An antibody Fv against an SRPBCC family protein

A lysine on one of the target's helices stands out at this site, met by a tyrosine and paired aspartates from the antibody's light chain. The target is an SRPBCC family protein from Alphaproteobacteria. All structures and binding effects here are computed, not measured.

Target: MTDQYAHICSTRVRCPVENIEEFLTSPQKLNQWAVGMGATVMREDGLIEGHSEATGKPIFARIDLDPVHHTIYYHLGDAPECLVPRIVIQIKSEDIVESGDGTNVISMTAWRQDTMTDERWNQLKTLHEKEIKEVRRLIVESQGY

Starting Fv: VH: DVQLKQSGPGLVQPSQSLSITCTVSGFSDTNGATHWVRQSPGKGLEWLGVILADDRTIYNAAFISRLTISKDNSKSQVFFKMNSLQANDTGIYYCGRKDEDDYNIYWGQGTSVTVSS VL: DIQMTQTTSSLSASLGDRVTISCRASQDIVIKLNWYQQKPDGTVKLLIYYADDLLSGVPSRFSGSGSGTDYSLTISNLEQEDIATYFCQQSRNFQWTFGGGTKLEIK

Structure prediction before any mutation:
């Protein structure tokens, strides 16, 4: 077994890049596809406050979009002042992946913290594989396709 | 070693209140979410409510008028109180806790409640 | 409220069979779906979480599938110990609801 401190999963979706970015950067939509997080609200300071589905403990989030490189940073923490970039989503447009039919690729990258047990890390990787599939399904359904 | 221990009376007369205390041990952190579920012969498994780590409560709409869930973190205890019991409230009442590091649900031993009719 | 429906309340099968139990949610629960086994003695155990993840110690002949509103539990190579009632349960937004259960019997 190789020692892996990063995990990447991906999916293909026929949807304009701008619409994918709008879905993934919406605080309201985060509650729909982030399986382990529930009950999100937007705070007055611009942070997202949600709760762990397992414990009900607060989770704070900030979503940063780089529209030039189609990269979305998800900064997460248990306090507003302690956010770290835990998840990165990148979108590769049809002209980069040469699909020719409007199909773009969404990738999700996460990094293992040294304090994570092997069991916790494996569970997180499995969860992200499910989340990327749910992202695709929800985007497709919202497009009426 | 995670344990949820329930205490409370098992026999209740109609219109009286039921009180159950769920004592949580074996967790390094007692601020998890604690759910309450009952099982009755006619209704199967029925979720009653939850108290979250930040003390918010969410109740099943059918019970919200007569159910209160509260907790005392300094004693690692969660309290369940339901008023105005009727015969159809007879069943086994459980507290259950889901840990952030484990997808299992840890259940108390159950409190068998009989409402005499 | 999200309602969970198991339209089959009772199911008979032979040892070694492949059995599928269905569960439908009244709205999208985004794979937040658990499967429980309740043995005849009343013991309840979690089998599957997040629609298709087996809890540690659950035999690999159990599997789950589904997304959105439609979910299923499959038992391959049915064994005598699998006689039980099976419940689905959704956990979206901390509000749990249970299906009515499907009782599995050996014919």
């Amino acid at each position: 077994m190789t020692d892996q401190y990063a995990h990447i999963c991906s999916t293909r979706v026929r949807c304009p890049v701008e619409n994918i970015e709008e879905f993934l950067t919406s605080p309201q939509k985060l509650n729909q596809w982030a399986v382990g997080m529930g009950a999100t609200v937007m705070r007055e300071d611009g942070l997202i406050e949600g709760h762990s589905e397992a414990t009900g403990k607060p989770i704070f989030a900030r979503i940063d979009l780089d529209p030039v490189h189609h990269t979305i940073y998800y900064h997460l923490g248990d306090a507003p002042e302690c956010l770290v970039p835990r998840i990165v989503i990148q979108i590769k447009s049809e002209d980069i992946v040469e699909s020719g039919d409007g199909t773009n690729v969404i990738s999700m990258t996460a990094w293992r913290q040294d304090t994570m047990t092997d069991e916790r890390w494996n569970q997180l990787k499995t969860l992200h594989e499910k989340e990327i599939k749910e992202v695709r399904r929800l985007i497709v359904e919202s497009q009426g396709y | 070693d995670v344990q949820l221990k329930q205490s409370g009376p098992g026999l209740v007369q109609p219109s009286q209140s039921l009180s159950i205390t769920c004592t949580v041990s074996g967790f390094s952190d007692t601020n998890g979410a604690t759910h309450w579920v009952r099982q009755s012969p006619g209704k199967g498994l029925e979720w009653l409510g939850v108290i979250l780590a930040d003390d918010r409560t969410i109740y099943n709409a059918a019970f919200i008028s007569r159910l209160t869930i509260s907790k005392d973190n300094s004693k690692s205890q969660v309290f369940f109180k339901m008023n105005s019991l009727q015969a159809n409230d007879t069943g086994i009442y459980y507290c259950g806790r889901k840990d952030e590091d484990d997808y299992n649900i840890y259940w108390g031993q159950g409190t068998s409640v009989t409402v005499s009719s | 409220d999200i309602q969970m429906t198991q339209t089959t309340s009772s199911l008979s099968a032979s040892l070694g069979d492949r059995v599928t139990i269905s569960c439908r949610a009244s709205q999208d629960i985004v794979i937040k779906l658990n499967w429980y086994q309740q043995k005849p003695d009343g013991t309840v155990k979690l089998l599957i979480y997040y629609a298709d993840d087996l809890l540690s110690g659950v035999p690999s002949r159990f599997s789950g599938s589904g997304s959105g509103t439609d979910y299923s539990l499959t038992i391959s190579n049915l064994e005598q110990e699998d006689i039980a009632t099976y419940f689905c349960q959704q956990s979206r937004n901390f509000q749990w609801t249970f299906g009515g259960g499907t009782k599995l019997e050996i014919k």

That lysine is Lys130. Antibody residues carry HC or LC, for heavy or light chain, and unprefixed residues are the target's. Numbering runs sequentially along each chain. Each step edits the baseline, the best design so far.

Engineered into the starting Fv, LC V30K + LC Y50F + LC F94N is predicted to loosen binding. LC Lys30 keeps Gln32 but leaves Glu134, while LC Phe50 packs as the tyrosine did. LC Asn94 hydrogen-bonds to the Glu53 backbone but gives up the ring's contact with His51, Ser52 and Gly56, perhaps a poor trade.

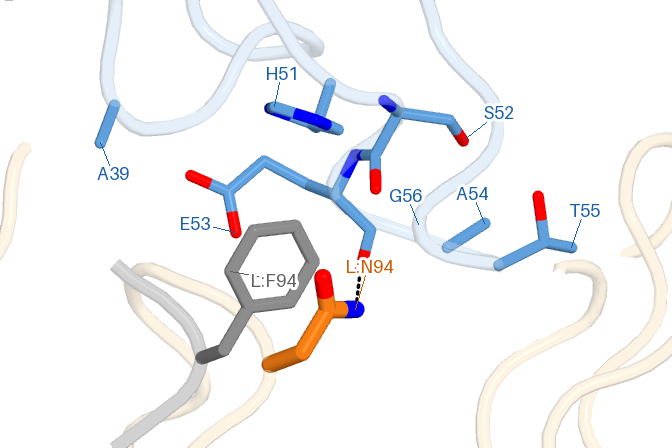
LC F94N near His51, Glu53 and Gly56, with the old side chain gray, the new one orange and target residues blue. Each close-up shows one of several predicted models, with close polar atoms joined by dashes; the text counts only contacts that most of the models share.

Under HC D99S + LC D28H + LC D52Y, predicted affinity moves sharply downward. HC Ser99, like the aspartate, only grazes Ala54. LC His28 forfeits the salt bridge to Arg137, and LC Tyr52 merely rests against Lys130 where aspartate paired with its charge. The lost ion pairs are the likely cost.

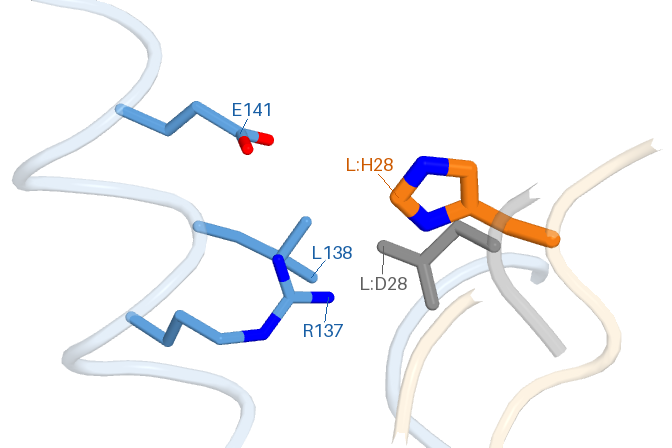
LC D28H beside Arg137, Leu138 and Glu141.

For LC I31V + LC D53S, the computed verdict is favorable. The shorter LC Val31 keeps Val35 and Glu134 but withdraws from Lys130, and LC Ser53 replaces a salt bridge to that lysine with a hydrogen bond. With LC Asp52 alongside, a neutral partner may suffice. This becomes the baseline.

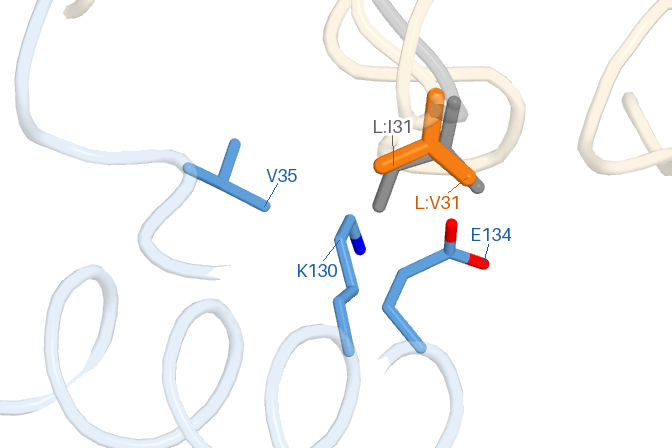
LC I31V among Val35, Lys130 and Glu134.

Given HC D102N + LC Y50I + LC S53G, modelled binding drops. In the baseline, LC Tyr50 lies against Val35, Leu127 and Lys130 and hydrogen-bonds to Glu53; isoleucine reaches only Lys130. LC Gly53 has no hydroxyl to offer the lysine, and HC Asn102 remains peripheral. The thinner cover around Lys130 probably matters.

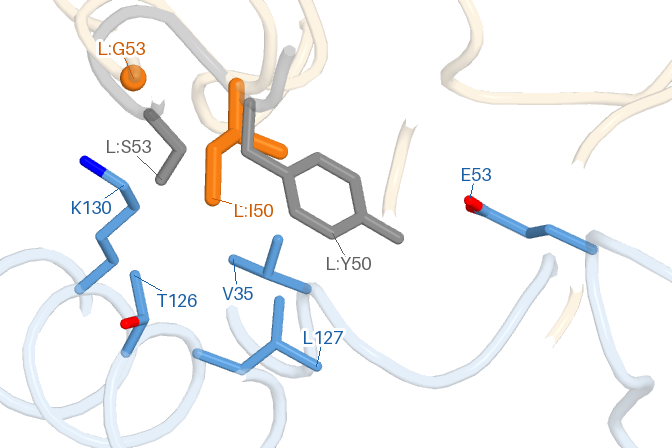
LC Y50I + LC S53G with Val35, Glu53, Leu127 and Lys130.

Introducing HC R56D + LC Y49F + LC Y50W loosens predicted binding greatly. HC Asp56 and LC Phe49 lose faint contacts with Gly56 and Gln123, respectively. LC Trp50 extends its packing to Thr126 but drops the bond to Glu53. A larger ring may not replace tyrosine's hydroxyl, though the other edits could share the blame.

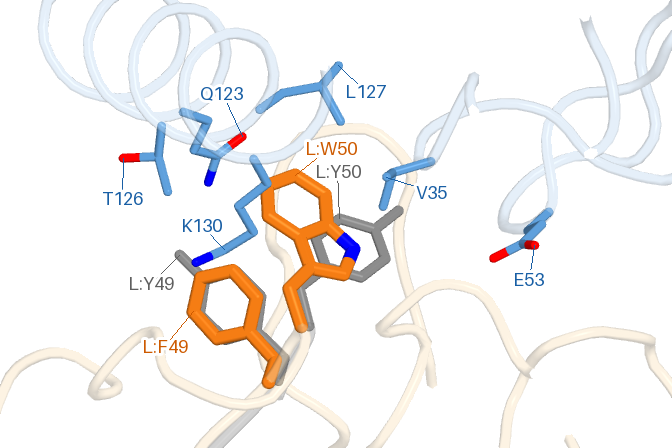
LC Y50W + LC Y49F with Val35, Glu53, Gln123, Thr126 and Lys130.

Under HC E100T + HC Y103F, expected affinity hardly moves. HC Thr100 only brushes Ala54, where glutamate packed. HC Phe103 loses the hydrogen bond to Arg120 but keeps Gln123 and adds the nonpolar Leu127, so the changes may offset each other. The baseline stands.

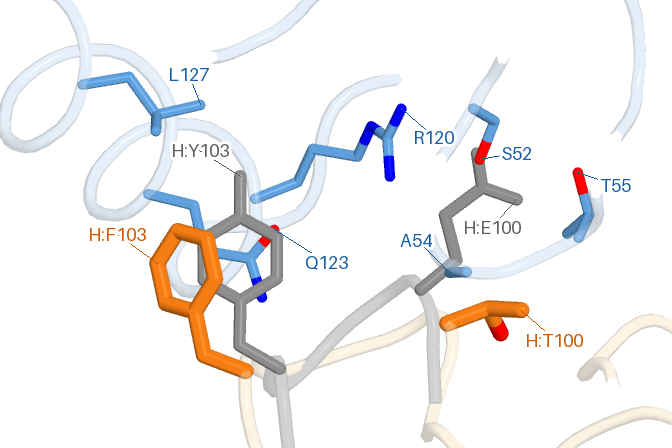
HC E100T + HC Y103F near Ala54, Arg120, Gln123 and Leu127.

Looking at HC D102R + LC R92V + LC F94V, the predicted verdict is unfavorable. HC Arg102 gains a salt bridge to Glu119, and LC Val92 stays marginal, as the arginine was. LC Val94 just reaches His51, abandoning Glu53 and Gly56, while LC Lys32 loses its packing on Val35 and Glu53. Again, shrinking LC Phe94 seems costly.

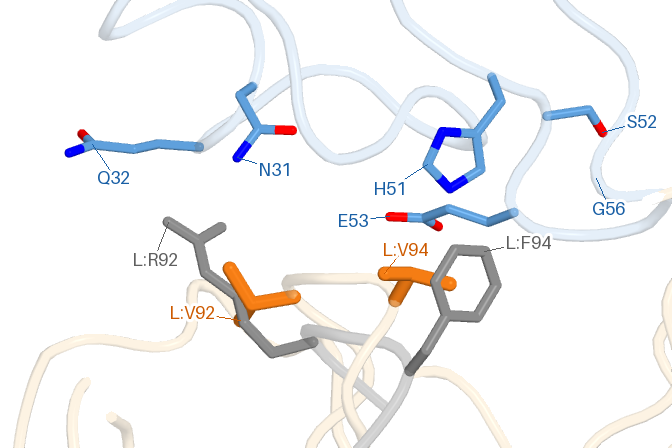
LC F94V + LC R92V near Gln32, His51, Glu53 and Gly56.

With HC R56V + LC K32Q, computed binding rises. LC Gln32 stays against Val35 but surrenders lysine's salt bridge to Glu53 and its backbone hydrogen bonds. HC Val56 skims His51 instead of Gly56. Elsewhere, HC Asp54 settles against His51 and Pro58, and LC Tyr49 bonds to Gln123. The benefit may therefore be indirect, and neither edit can claim it alone. Both join the baseline.

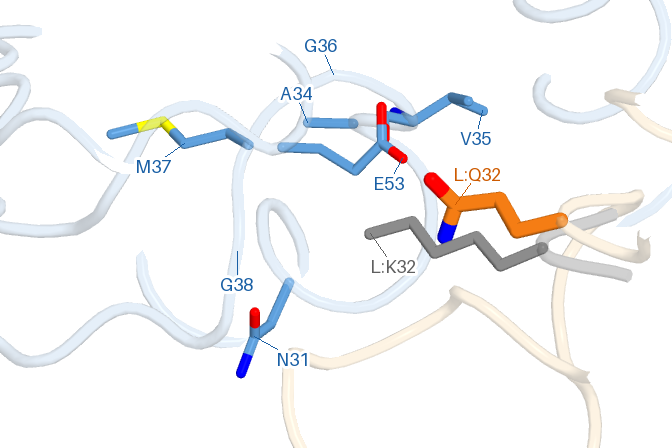
LC K32Q beside Val35, Met37 and Glu53.

Built into this baseline, HC D102T + HC Y103M + LC L55V is predicted to preserve binding. HC Thr102 packs against Glu119, which the like-charged aspartate only approached, and HC Met103 takes over tyrosine's contact with Gln123. LC position 55 stays off the target, while LC Tyr49 loses Gln123. The edits are not kept.

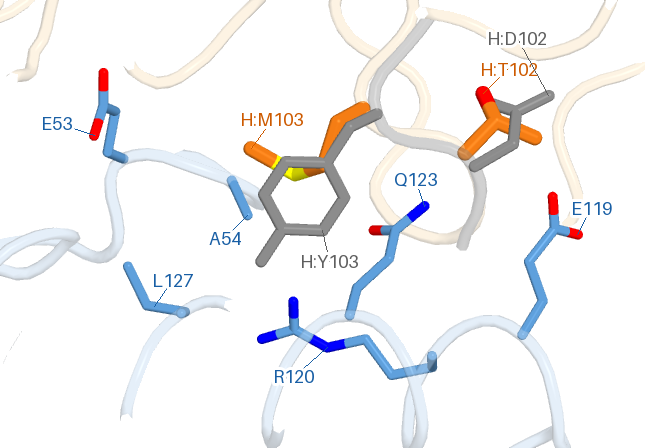
HC Y103M + HC D102T near Glu119, Arg120 and Gln123.

Under HC Y103M + LC Q95R, modelled affinity is essentially unchanged. Methionine again packs on Gln123, suggesting that this contact needs no aromatic ring. Neither glutamine nor arginine at LC position 95 engages the target, and the baseline stays.

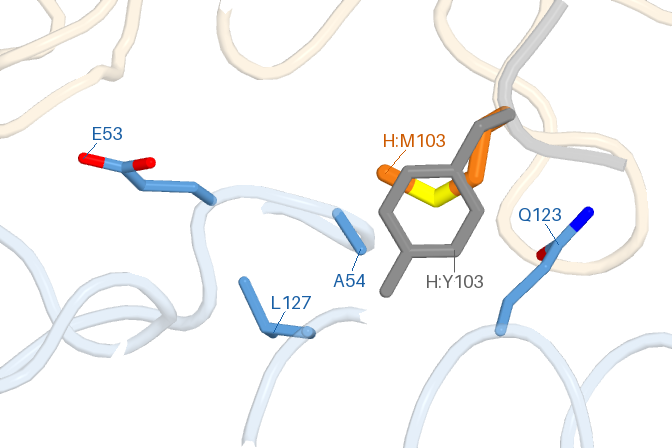
HC Y103M near Gln123 and Leu127.

For HC L52S + HC D101N + LC V30T, the computed verdict is unfavorable. HC Ser52 contacts Gly56 where leucine met His51, and HC Asn101 loses aspartate's hydrogen bond to Thr117. LC Thr30 trades Glu134 for packing and a backbone bond at Gln32. HC Asp29 also parts from Lys57, and HC Asp54 loses its His51 bond, so a disturbed grip on these strands may contribute.

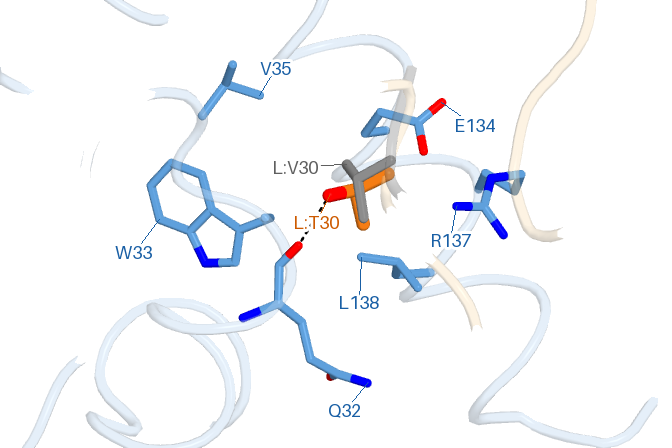
LC V30T between Gln32 and Glu134.

Given HC D29P + HC Y103R + LC D28R, predicted binding drops. Proline removes the HC Asp29 salt bridge to Lys57. LC Arg28 pairs with Glu134 but now faces the like charge of Arg137, its predecessor's partner. HC Arg103 adds a hydrogen bond to Gln123, apparently too little compensation.

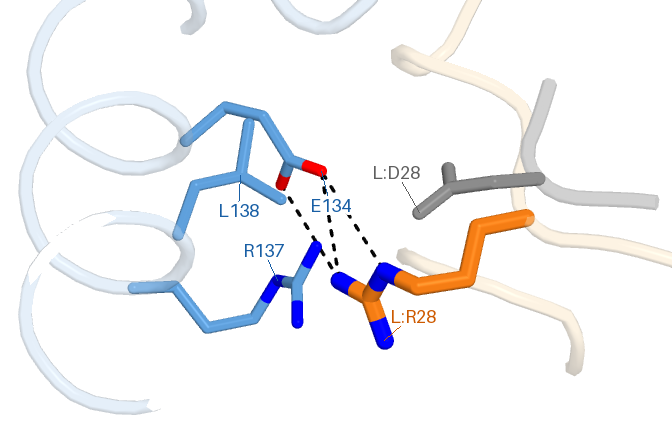
LC D28R with Glu134, Arg137 and Leu138.

Engineered into the baseline, HC D102T + HC Y103M + LC Q95R tightens binding in the model. HC Thr102 lies lightly against Glu119 and Gln123, as aspartate did, HC Met103 keeps Gln123, and LC Arg95 makes no lasting contact. The threonine is all that separates this from the neutral HC Y103M + LC Q95R, so removing an acid near Glu119 may help. Yet it brought no net gain in the set containing LC L55V, and the contacts leave that difference unexplained. The edits are carried forward.

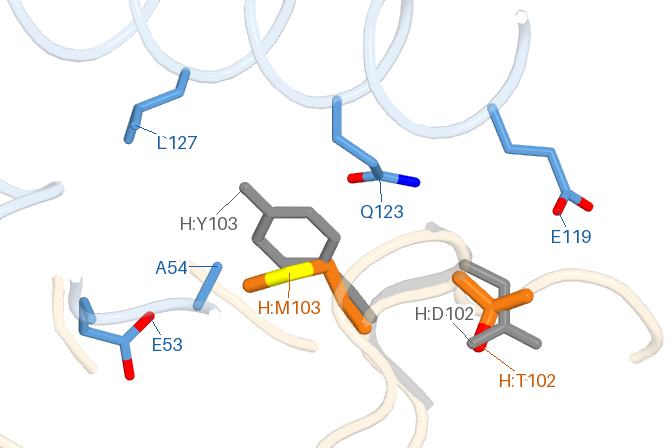
HC Y103M + HC D102T with Ala54, Glu119 and Gln123.

Under LC Y49F + LC S91Q, predicted affinity stays about level. LC Phe49 still packs on Gln123 but cannot hydrogen-bond to it, while LC Gln91 reaches farther than serine and bonds to Glu53. The exchange may simply balance, and the baseline is retained.

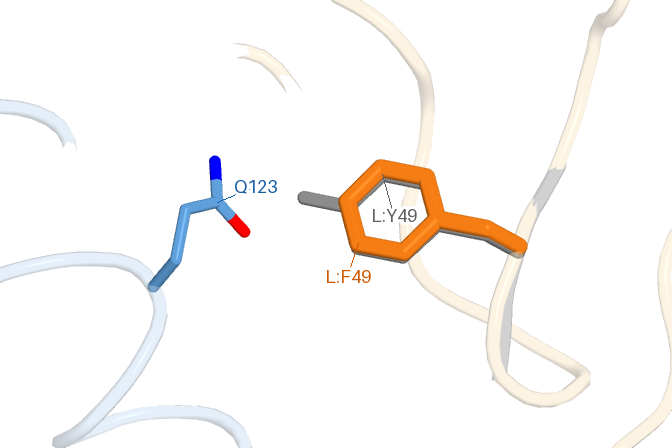
LC Y49F beside Gln123.

The best design carries HC R56V + HC D102T + HC Y103M + LC I31V + LC K32Q + LC D53S + LC Q95R. It is predicted to bind far better than the start, with a confidently modelled interface.

Final Fv: VH: DVQLKQSGPGLVQPSQSLSITCTVSGFSDTNGATHWVRQSPGKGLEWLGVILADDVTIYNAAFISRLTISKDNSKSQVFFKMNSLQANDTGIYYCGRKDEDTMNIYWGQGTSVTVSS VL: DIQMTQTTSSLSASLGDRVTISCRASQDIVVQLNWYQQKPDGTVKLLIYYADSLLSGVPSRFSGSGSGTDYSLTISNLEQEDIATYFCQQSRNFRWTFGGGTKLEIK

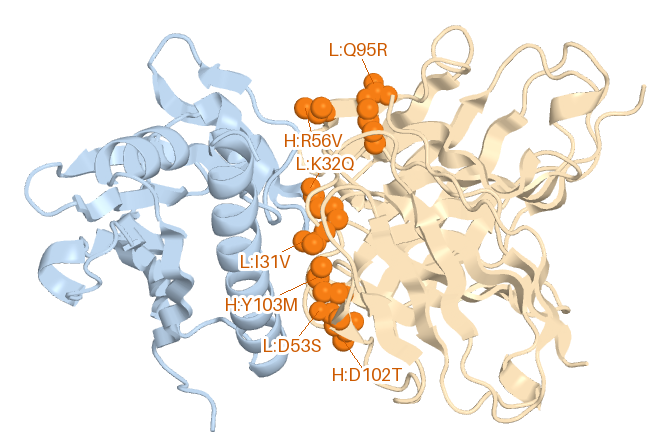
The final complex, with the target pale blue, the Fv pale orange and side chains that differ from the start as orange spheres.

Every step combines edits, so preferences at single positions are inferences. The predictions favor acids facing the target's basic residues: LC Asp52 at Lys130, LC Asp28 at Arg137 and HC Asp29 at Lys57. They favor tyrosine at LC position 50, packing on Val35 and Leu127 while bonding to Glu53, and phenylalanine at LC position 94, spanning His51, Glu53 and Gly56. Valines at LC positions 30 and 31 suit the surface at Glu134, and neutral polar side chains serve at LC positions 32 and 53. HC position 103 tolerates tyrosine, phenylalanine or methionine against Gln123. The predictions disfavor removing those anchoring acids, replacing LC Tyr50 or shrinking LC Phe94, even when the new design gains a hydrogen bond or salt bridge in return.